Researcher: The target is a bacterial DUF2284 domain-containing protein, with this sequence: MEREPVPNNQNADRVLQKLIHLACRLGASGAKVISTEHISLEDKLADLCREPRCENYGLSISCPPHVSGPSRLRKLLKSYKYAIAIKIDIPLAVLLSTERKDIMKLLHEIVADVEQTAFKTGYLNSRSFAGGSCKEIFCHDFADCRVLAEGGGCRNPRHARPSMSGFGINVSKLMQAAGWKLKRYDSEADPDRVSTAPICGLILVG

The starting design is a minibinder of 76 residues: MKNEKFEYYKERFEKLVEEYEKSGIDNRLFRLIYKFTIRIIRKVKKKIEKGGELTEKDAEILESNLDVLEMYLHQQ

Co-folded model of the target and the binder:
């Protein structure tokens, strides 16, 4: 298949709509094009990944301290004009269950497939972000991250993606930029008061 | 009353699954939530067989799961 030439504005709009449709076909409950200027990065949010707040700190190449962090992402964002925010609305009981790993795996797979499709349509610098530790999700049966321990290739390069939290991406503001209303949810919420909670992914298209 | 509410949730679930099967849609998130929903239905069924009842917590879980299944079914 021949690769399309560098997209123009009309072609970009068509591609972005195809990417949104793809995300929803793959399982997203919503997907929206946003301007990258509305992606808010906060150093404090990245700092929440330090021990003891995240058991996965330092366990994979996609987790702090091994990721470049908010300051580098701020610079990188300047070279992008568009991003796609996705959400997956999940019953809270499912997200708090043993099914969580499969749900987070699906999130990684969706953002990765959308990123790869953007690449095939001419957006060669596209990058994506998911949630949850790739070590826990893809490599839970291995003692270590192969990239860190052996200097080798990632075991799951097609689908494993870095977490937004490690880069300080403010997910609440991201959802607001996408036009999505947020129900309040925090770690102090009573889990017996069952509701839905969204999990989010982000694809920089460029 | 206590068995009636559970039977309502079972019937709603069966209708959603039938509609999904007829649709020809393959939605991976629908399948994951469906799998979890079956486990809850089986759990509650076992409770009722032992003389228990549908709890308010389990009813809320079933309601939210069915609402989300319906959302993904109709999003196409």
């Amino acid at each position: 298949m021949e690769r399309e030439p560098v997209p123009n504005n009309q072609n970009a709009d068509r591609v972005l709509q195809k990417l949104i449709h793809l995300a929803c076909r793959l399982g997203a409950s919503g997907a929206k094009v946003i301007s990258t200027e509305h992606i808010s990065l906060e150093d404090k949010l990245a700092d929440l990944c330090r021990e003891p707040r995240c058991e996965n700190y330092g366990l994979s190449i996609s987790c702090p301290p091994h990721v470049s962090g908010p300051s580098r992402l701020r610079k990188l964002l300047k070279s992008y004009k568009y991003a796609i925010a996705i959400k997956i609305d999940i019953p809270l009981a499912v997200l708090l269950s043993t099914e969580r790993k499969d749900i987070m795996k699906l999130l990684h797979e969706i953002v990765a497939d959308v990123e790869q499709t953007a690449f095939k349509t001419g957006y060669l610098n596209s990058r994506s972000f998911a949630g949850g530790s790739c070590k826990e999700i893809f490599c839970h049966d291995f003692a270590d991250c192969r990239v860190l321990a052996e200097g080798g290739g990632c075991r799951n390069p097609r689908h494993a993606r870095p977490s937004m939290s490690g880069f300080g991406i403010n997910v609440s503001k991201l959802m607001q930029a996408a036009g999505w209303k947020l129900k309040r949810y925090d770690s102090e919420a009573d889990p017996d008061r069952v509701s839905t909670a969204p999990i989010c992914g982000l694809i920089l298209v460029g | 009353m206590k068995n009636e509410k559970f039977e309502y949730y079972k019937e709603r679930f069966e209708k959603l699954v039938e509609e999904y099967e007829k649709s020809g849609i393959d939605n991976r998130l629908f399948r994951l939530i469906y799998k979890f929903t079956i486990r809850i239905i089986r759990k509650v069924k076992k409770k009722i067989e032992k003389g228990g009842e549908l709890t308010e917590k389990d009813a809320e879980i079933l309601e939210s799961n069915l609402d989300v299944l319906e959302m993904y079914l109709h999003q196409q």

Where do they meet?

Modeller: Every structure and binding outcome here is computed, and none is measured. The binder's second helix lies against target Pro91, Ala93, Val94, Ile103 and Leu106, a nonpolar surface bordered by acidic Glu99, Asp102 and Glu109. Its third helix crosses Pro91 and reaches target Ser29 and the backbone of Ala28 and Asp89.

Researcher: With the starting design as the parent, what does glutamate 60 to histidine do in the third helix?

Modeller: It is predicted to be neutral. The glutamate only grazes target Asp192, Arg193 and Val194, and histidine finds no lasting partner, so there seems little to lose. The parent stays.

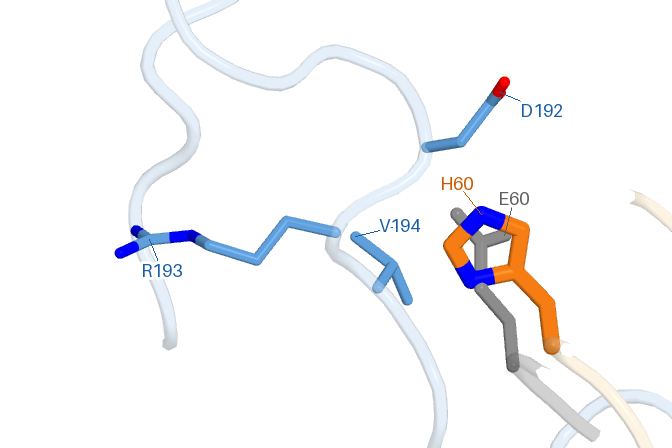
Glutamate 60 to histidine, with the old side chain in gray, the new one in orange, and target Asp192, Arg193 and Val194 in blue. The close-ups each come from a single predicted structure, whose polar contacts are dashed; the discussion ignores those that don't recur across predictions.

Researcher: And phenylalanine 36 to leucine, in the second helix?

Modeller: That candidate comes out behind in the prediction and is dropped. The ring rests against target Ala93, Val94, Ser97 and Glu99. Leucine may be too small to cover that patch, but the model cannot place this candidate reliably, so its contacts are unknown.

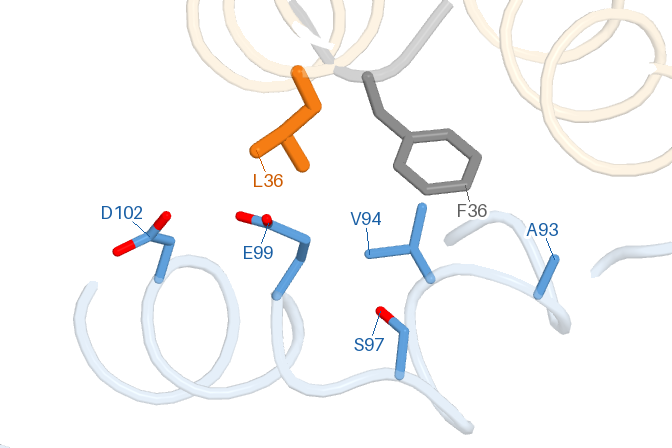
Phenylalanine 36 to leucine, with target Ala93, Val94, Ser97, Glu99 and Asp102.

Researcher: What about asparagine 65 to glycine, in the third helix?

Modeller: The prediction is about level, so the parent stands. Asparagine leans on target Pro91, which glycine hardly reaches. Target Ile90 trades binder Leu29 for binder Val68, and binder Phe36 loses target Ser97. The asparagine side chain appears dispensable.

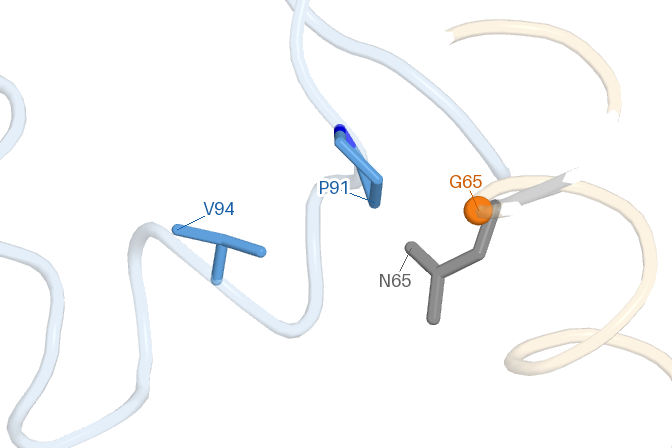
Asparagine 65 to glycine, with target Pro91 and Val94.

Researcher: How does isoleucine 48 to valine fare, in the second helix?

Modeller: It is neutral in the prediction and is not kept. Neither side chain has a steady hold on the target. Binder Lys35 picks up a contact with target Glu99, without evident benefit.

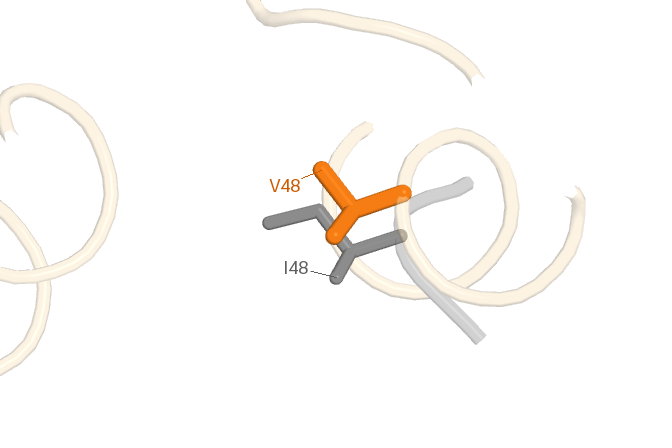
Isoleucine 48 to valine, with no target residue near enough to draw.

Researcher: Suppose arginine 28 to lysine in the second helix comes with serine 64 to threonine in the third.

Modeller: The pair is predicted to be beneficial, and this candidate becomes the parent. Lysine preserves arginine's contact with target Leu106 and its salt bridge to Glu109. Threonine, with its extra methyl group, settles against target Pro91, which serine only brushes. Binder Arg39 also gains a hydrogen bond to target Thr98. Closer packing on the proline is a plausible reason, but neither mutation is tested alone, so neither can take the credit.

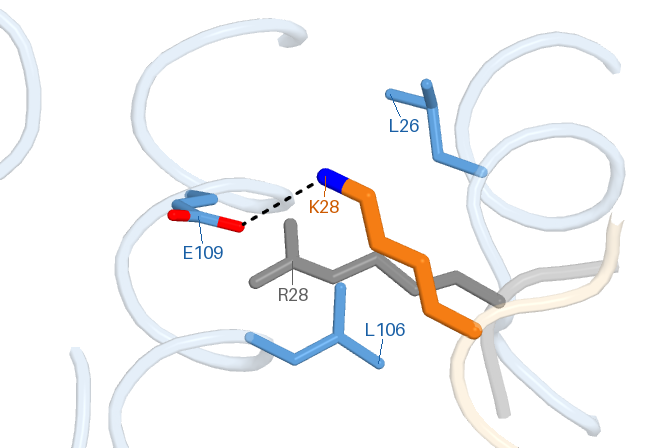
Arginine 28 to lysine, with target Leu26, Leu106 and Glu109.

Researcher: What happens with leucine 32 to isoleucine, in the second helix?

Modeller: This candidate is more likely to bind, by the model, and takes over as parent. Leucine contacts target Asp102 and Ile103; isoleucine keeps both and adds Glu99. The side chains are the same size but branch at different carbons, which suggests a better fit of shape.

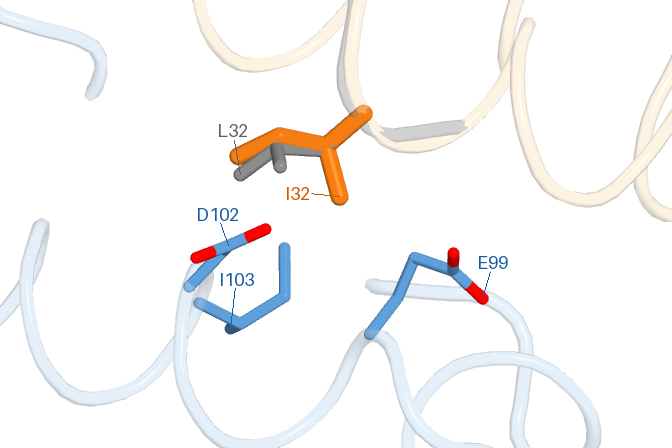
Leucine 32 to isoleucine, with target Glu99, Asp102 and Ile103.

Researcher: And phenylalanine 36 to leucine together with tyrosine 72 to lysine, in the second and third helices?

Modeller: That is a large predicted loss, and both are discarded. Leucine retains target Val94 and Glu99 but gives up Ala93 and Ser97. The tyrosine lies against target Ser29 and hydrogen-bonds to the Asp89 backbone, whereas lysine bonds to the backbone of Gly27 and Ala28. Target Glu99 gains a salt bridge from binder Lys35 but loses binder Ile32. Removing either ring could contribute, and their shares cannot be separated here.

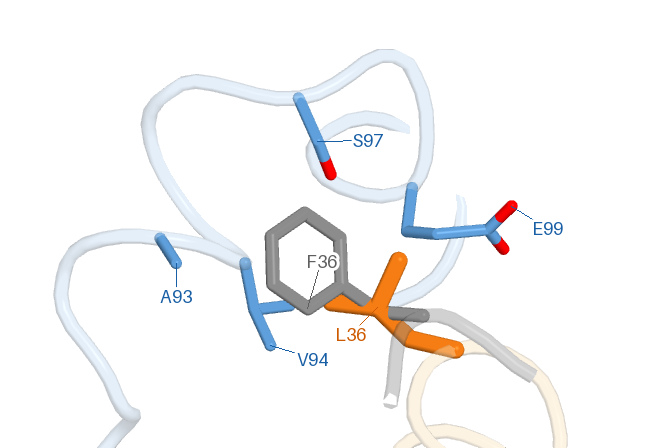
Phenylalanine 36 to leucine, with target Ala93, Val94, Ser97 and Glu99.

Researcher: What does phenylalanine 13 to valine do in the first helix?

Modeller: It makes no appreciable predicted difference, and the parent is unchanged. Neither residue engages the target in a sustained way, which may be why the smaller one is tolerated.

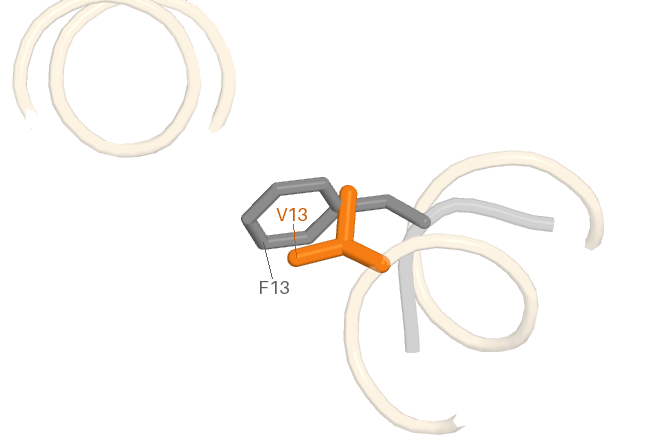
Phenylalanine 13 to valine, with no target residue within drawing range.

Researcher: How about arginine 39 to aspartate, in the second helix?

Modeller: It is predicted to be deleterious, so arginine stays. Its salt bridge to target Glu99 disappears, and aspartate makes no stable contact in return. A short, negative side chain probably suits this acidic edge poorly.

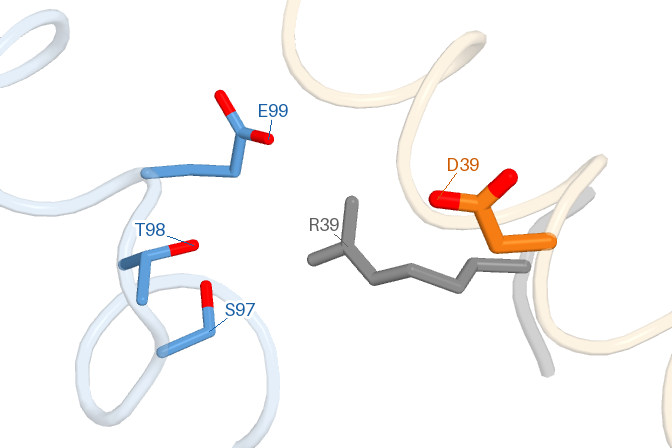
Arginine 39 to aspartate, with target Ser97, Thr98 and Glu99.

Researcher: And leucine 29 to threonine, in the same helix?

Modeller: It comes out ahead in the prediction and is carried into the parent. Leucine makes nonpolar contacts with target Ile88 and Leu106. Threonine instead sits against target Gly27 and hydrogen-bonds to its backbone, while binder Gln75 gains contact with target Ser29. The new polar attachment may outweigh the lost hydrophobic packing.

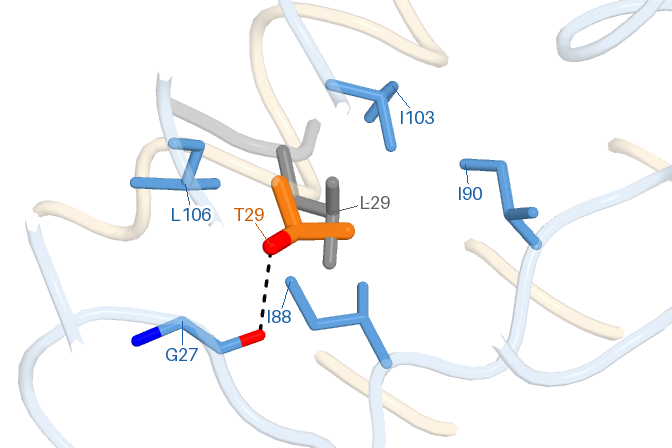
Leucine 29 to threonine, with target Gly27, Ile88, Ile90, Ile103 and Leu106.

Researcher: What of aspartate 26 to glutamine, in the loop before that helix?

Modeller: By the model it is about as likely to bind as the parent, which is retained. Both residues merely skim target Arg25. Binder Thr29 adds a contact with target Ile88, to no clear effect.

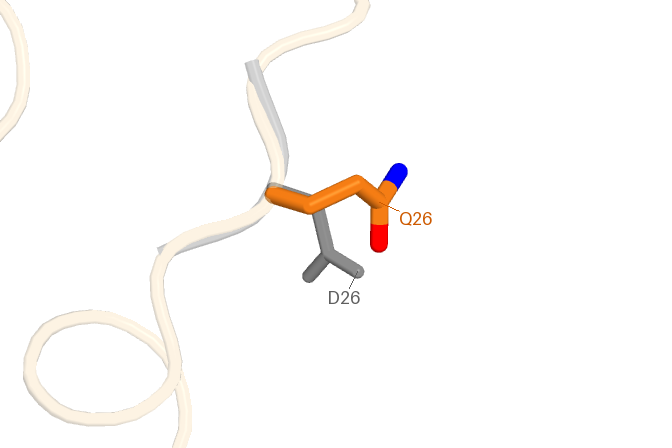
Aspartate 26 to glutamine, with no target residue close enough to show.

Researcher: How does tyrosine 72 to histidine compare?

Modeller: It is less likely to bind, by the model, and is set aside. Histidine keeps both the contact with target Ser29 and the hydrogen bond to the Asp89 backbone. Binder Thr29, Lys35 and Met71 even gain contacts with target Ile88, Glu99 and Asp89, respectively. The contacts do not explain this loss.

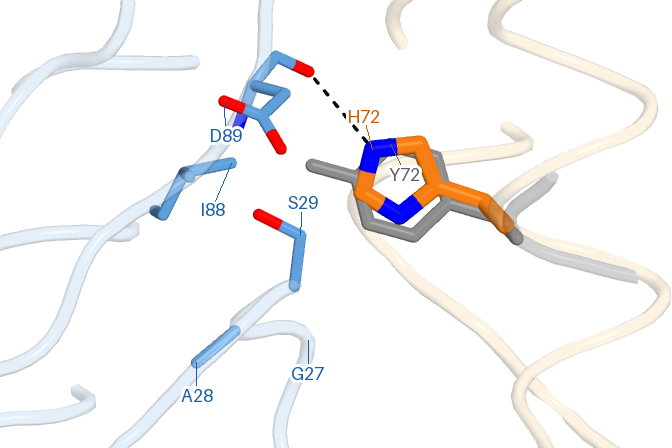
Tyrosine 72 to histidine, with target Gly27, Ala28, Ser29, Ile88 and Asp89.

Researcher: What if lysine 35 to asparagine, in the second helix, accompanies tyrosine 72 to glutamate?

Modeller: The candidate falls far behind in the prediction, so the parent remains. Binder position 35 is marginal either way: lysine grazes target Glu99 and Asp102, asparagine only Glu99. Glutamate loses tyrosine's bond to target Asp89 and scarcely reaches Gly27 and Ser29. Binder Thr29 no longer rests against target Gly27, and binder Gln75 lets go of target Ala28 and Ser29. This suggests that replacing the tyrosine loosens its surroundings, though the pair does not isolate that effect.

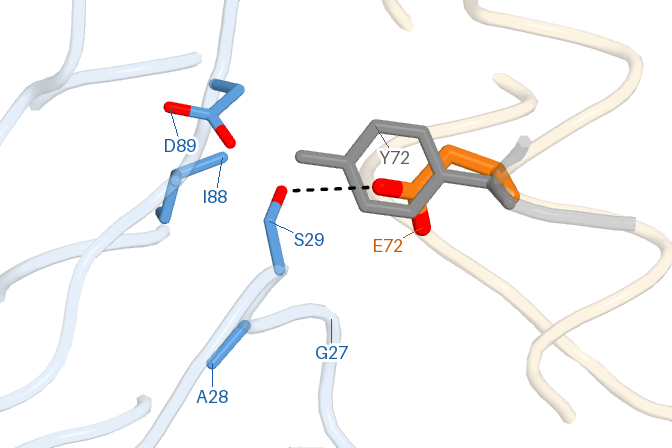
Tyrosine 72 to glutamate, with target Gly27, Ala28, Ser29, Ile88 and Asp89.

Researcher: And glutamate 60 to lysine?

Modeller: It is predicted to be neutral and is not adopted. In this parent the glutamate forms a salt bridge with target Arg193, while lysine has no steady partner. That bridge apparently adds little, perhaps because water competes for the charges.

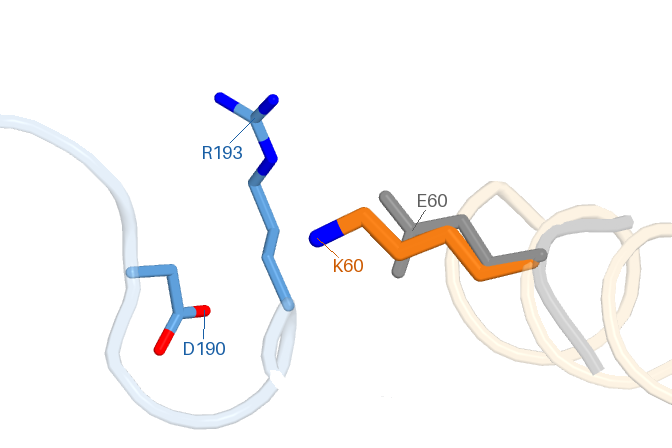
Glutamate 60 to lysine, with target Asp190 and Arg193.

Researcher: What about asparagine 65 to arginine with tyrosine 72 to leucine?

Modeller: Together they are predicted to be strongly deleterious, and neither is kept. In the parent, the asparagine meets target Pro91, and the tyrosine meets Ser29 and Asp89. The candidate has no dependable modelled placement, so any reason is tentative. Leucine cannot make a side-chain hydrogen bond, and arginine might crowd a position that tolerates glycine.

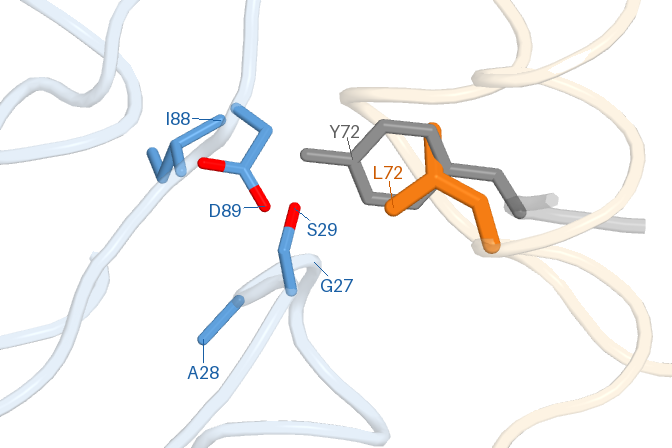
Tyrosine 72 to leucine, with target Gly27, Ala28, Ser29, Ile88 and Asp89.

Researcher: Which design is best overall?

Modeller: The one carrying arginine 28 to lysine, leucine 29 to threonine, leucine 32 to isoleucine and serine 64 to threonine. It comes out far ahead of the start in the prediction, with a confidently modelled interface. Its sequence is: MKNEKFEYYKERFEKLVEEYEKSGIDNKTFRIIYKFTIRIIRKVKKKIEKGGELTEKDAEILETNLDVLEMYLHQQ

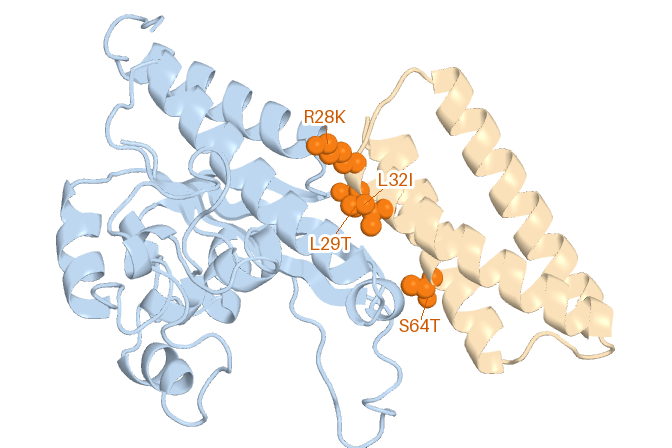
The whole final complex, with the target in pale blue, the binder in pale orange and the side chains that differ from the start as orange spheres.

Researcher: So what does this target want from a binder?

Modeller: Along the binder's second helix, the predictions favor threonine at 29 to hydrogen-bond with the target's Gly27 backbone, isoleucine at 32 against Glu99, Asp102 and Ile103, and phenylalanine at 36 over Ala93 and Val94. Positive side chains face the acidic border, with binder Arg39 at target Glu99 and binder Lys28 at target Glu109.

On the third helix, they favor tyrosine at 72, beside target Ser29 and bonded to the Asp89 backbone. Binder Thr64 fits against target Pro91, though its support comes only in combination with Lys28. Binder positions 13, 26, 48 and 60 tolerate the mutations tried, and 65 accepts glycine.

The predictions argue against shrinking binder Phe36 to leucine, putting an acid at 39, or replacing Tyr72. Every candidate without that tyrosine falls behind, even when histidine preserves its contacts.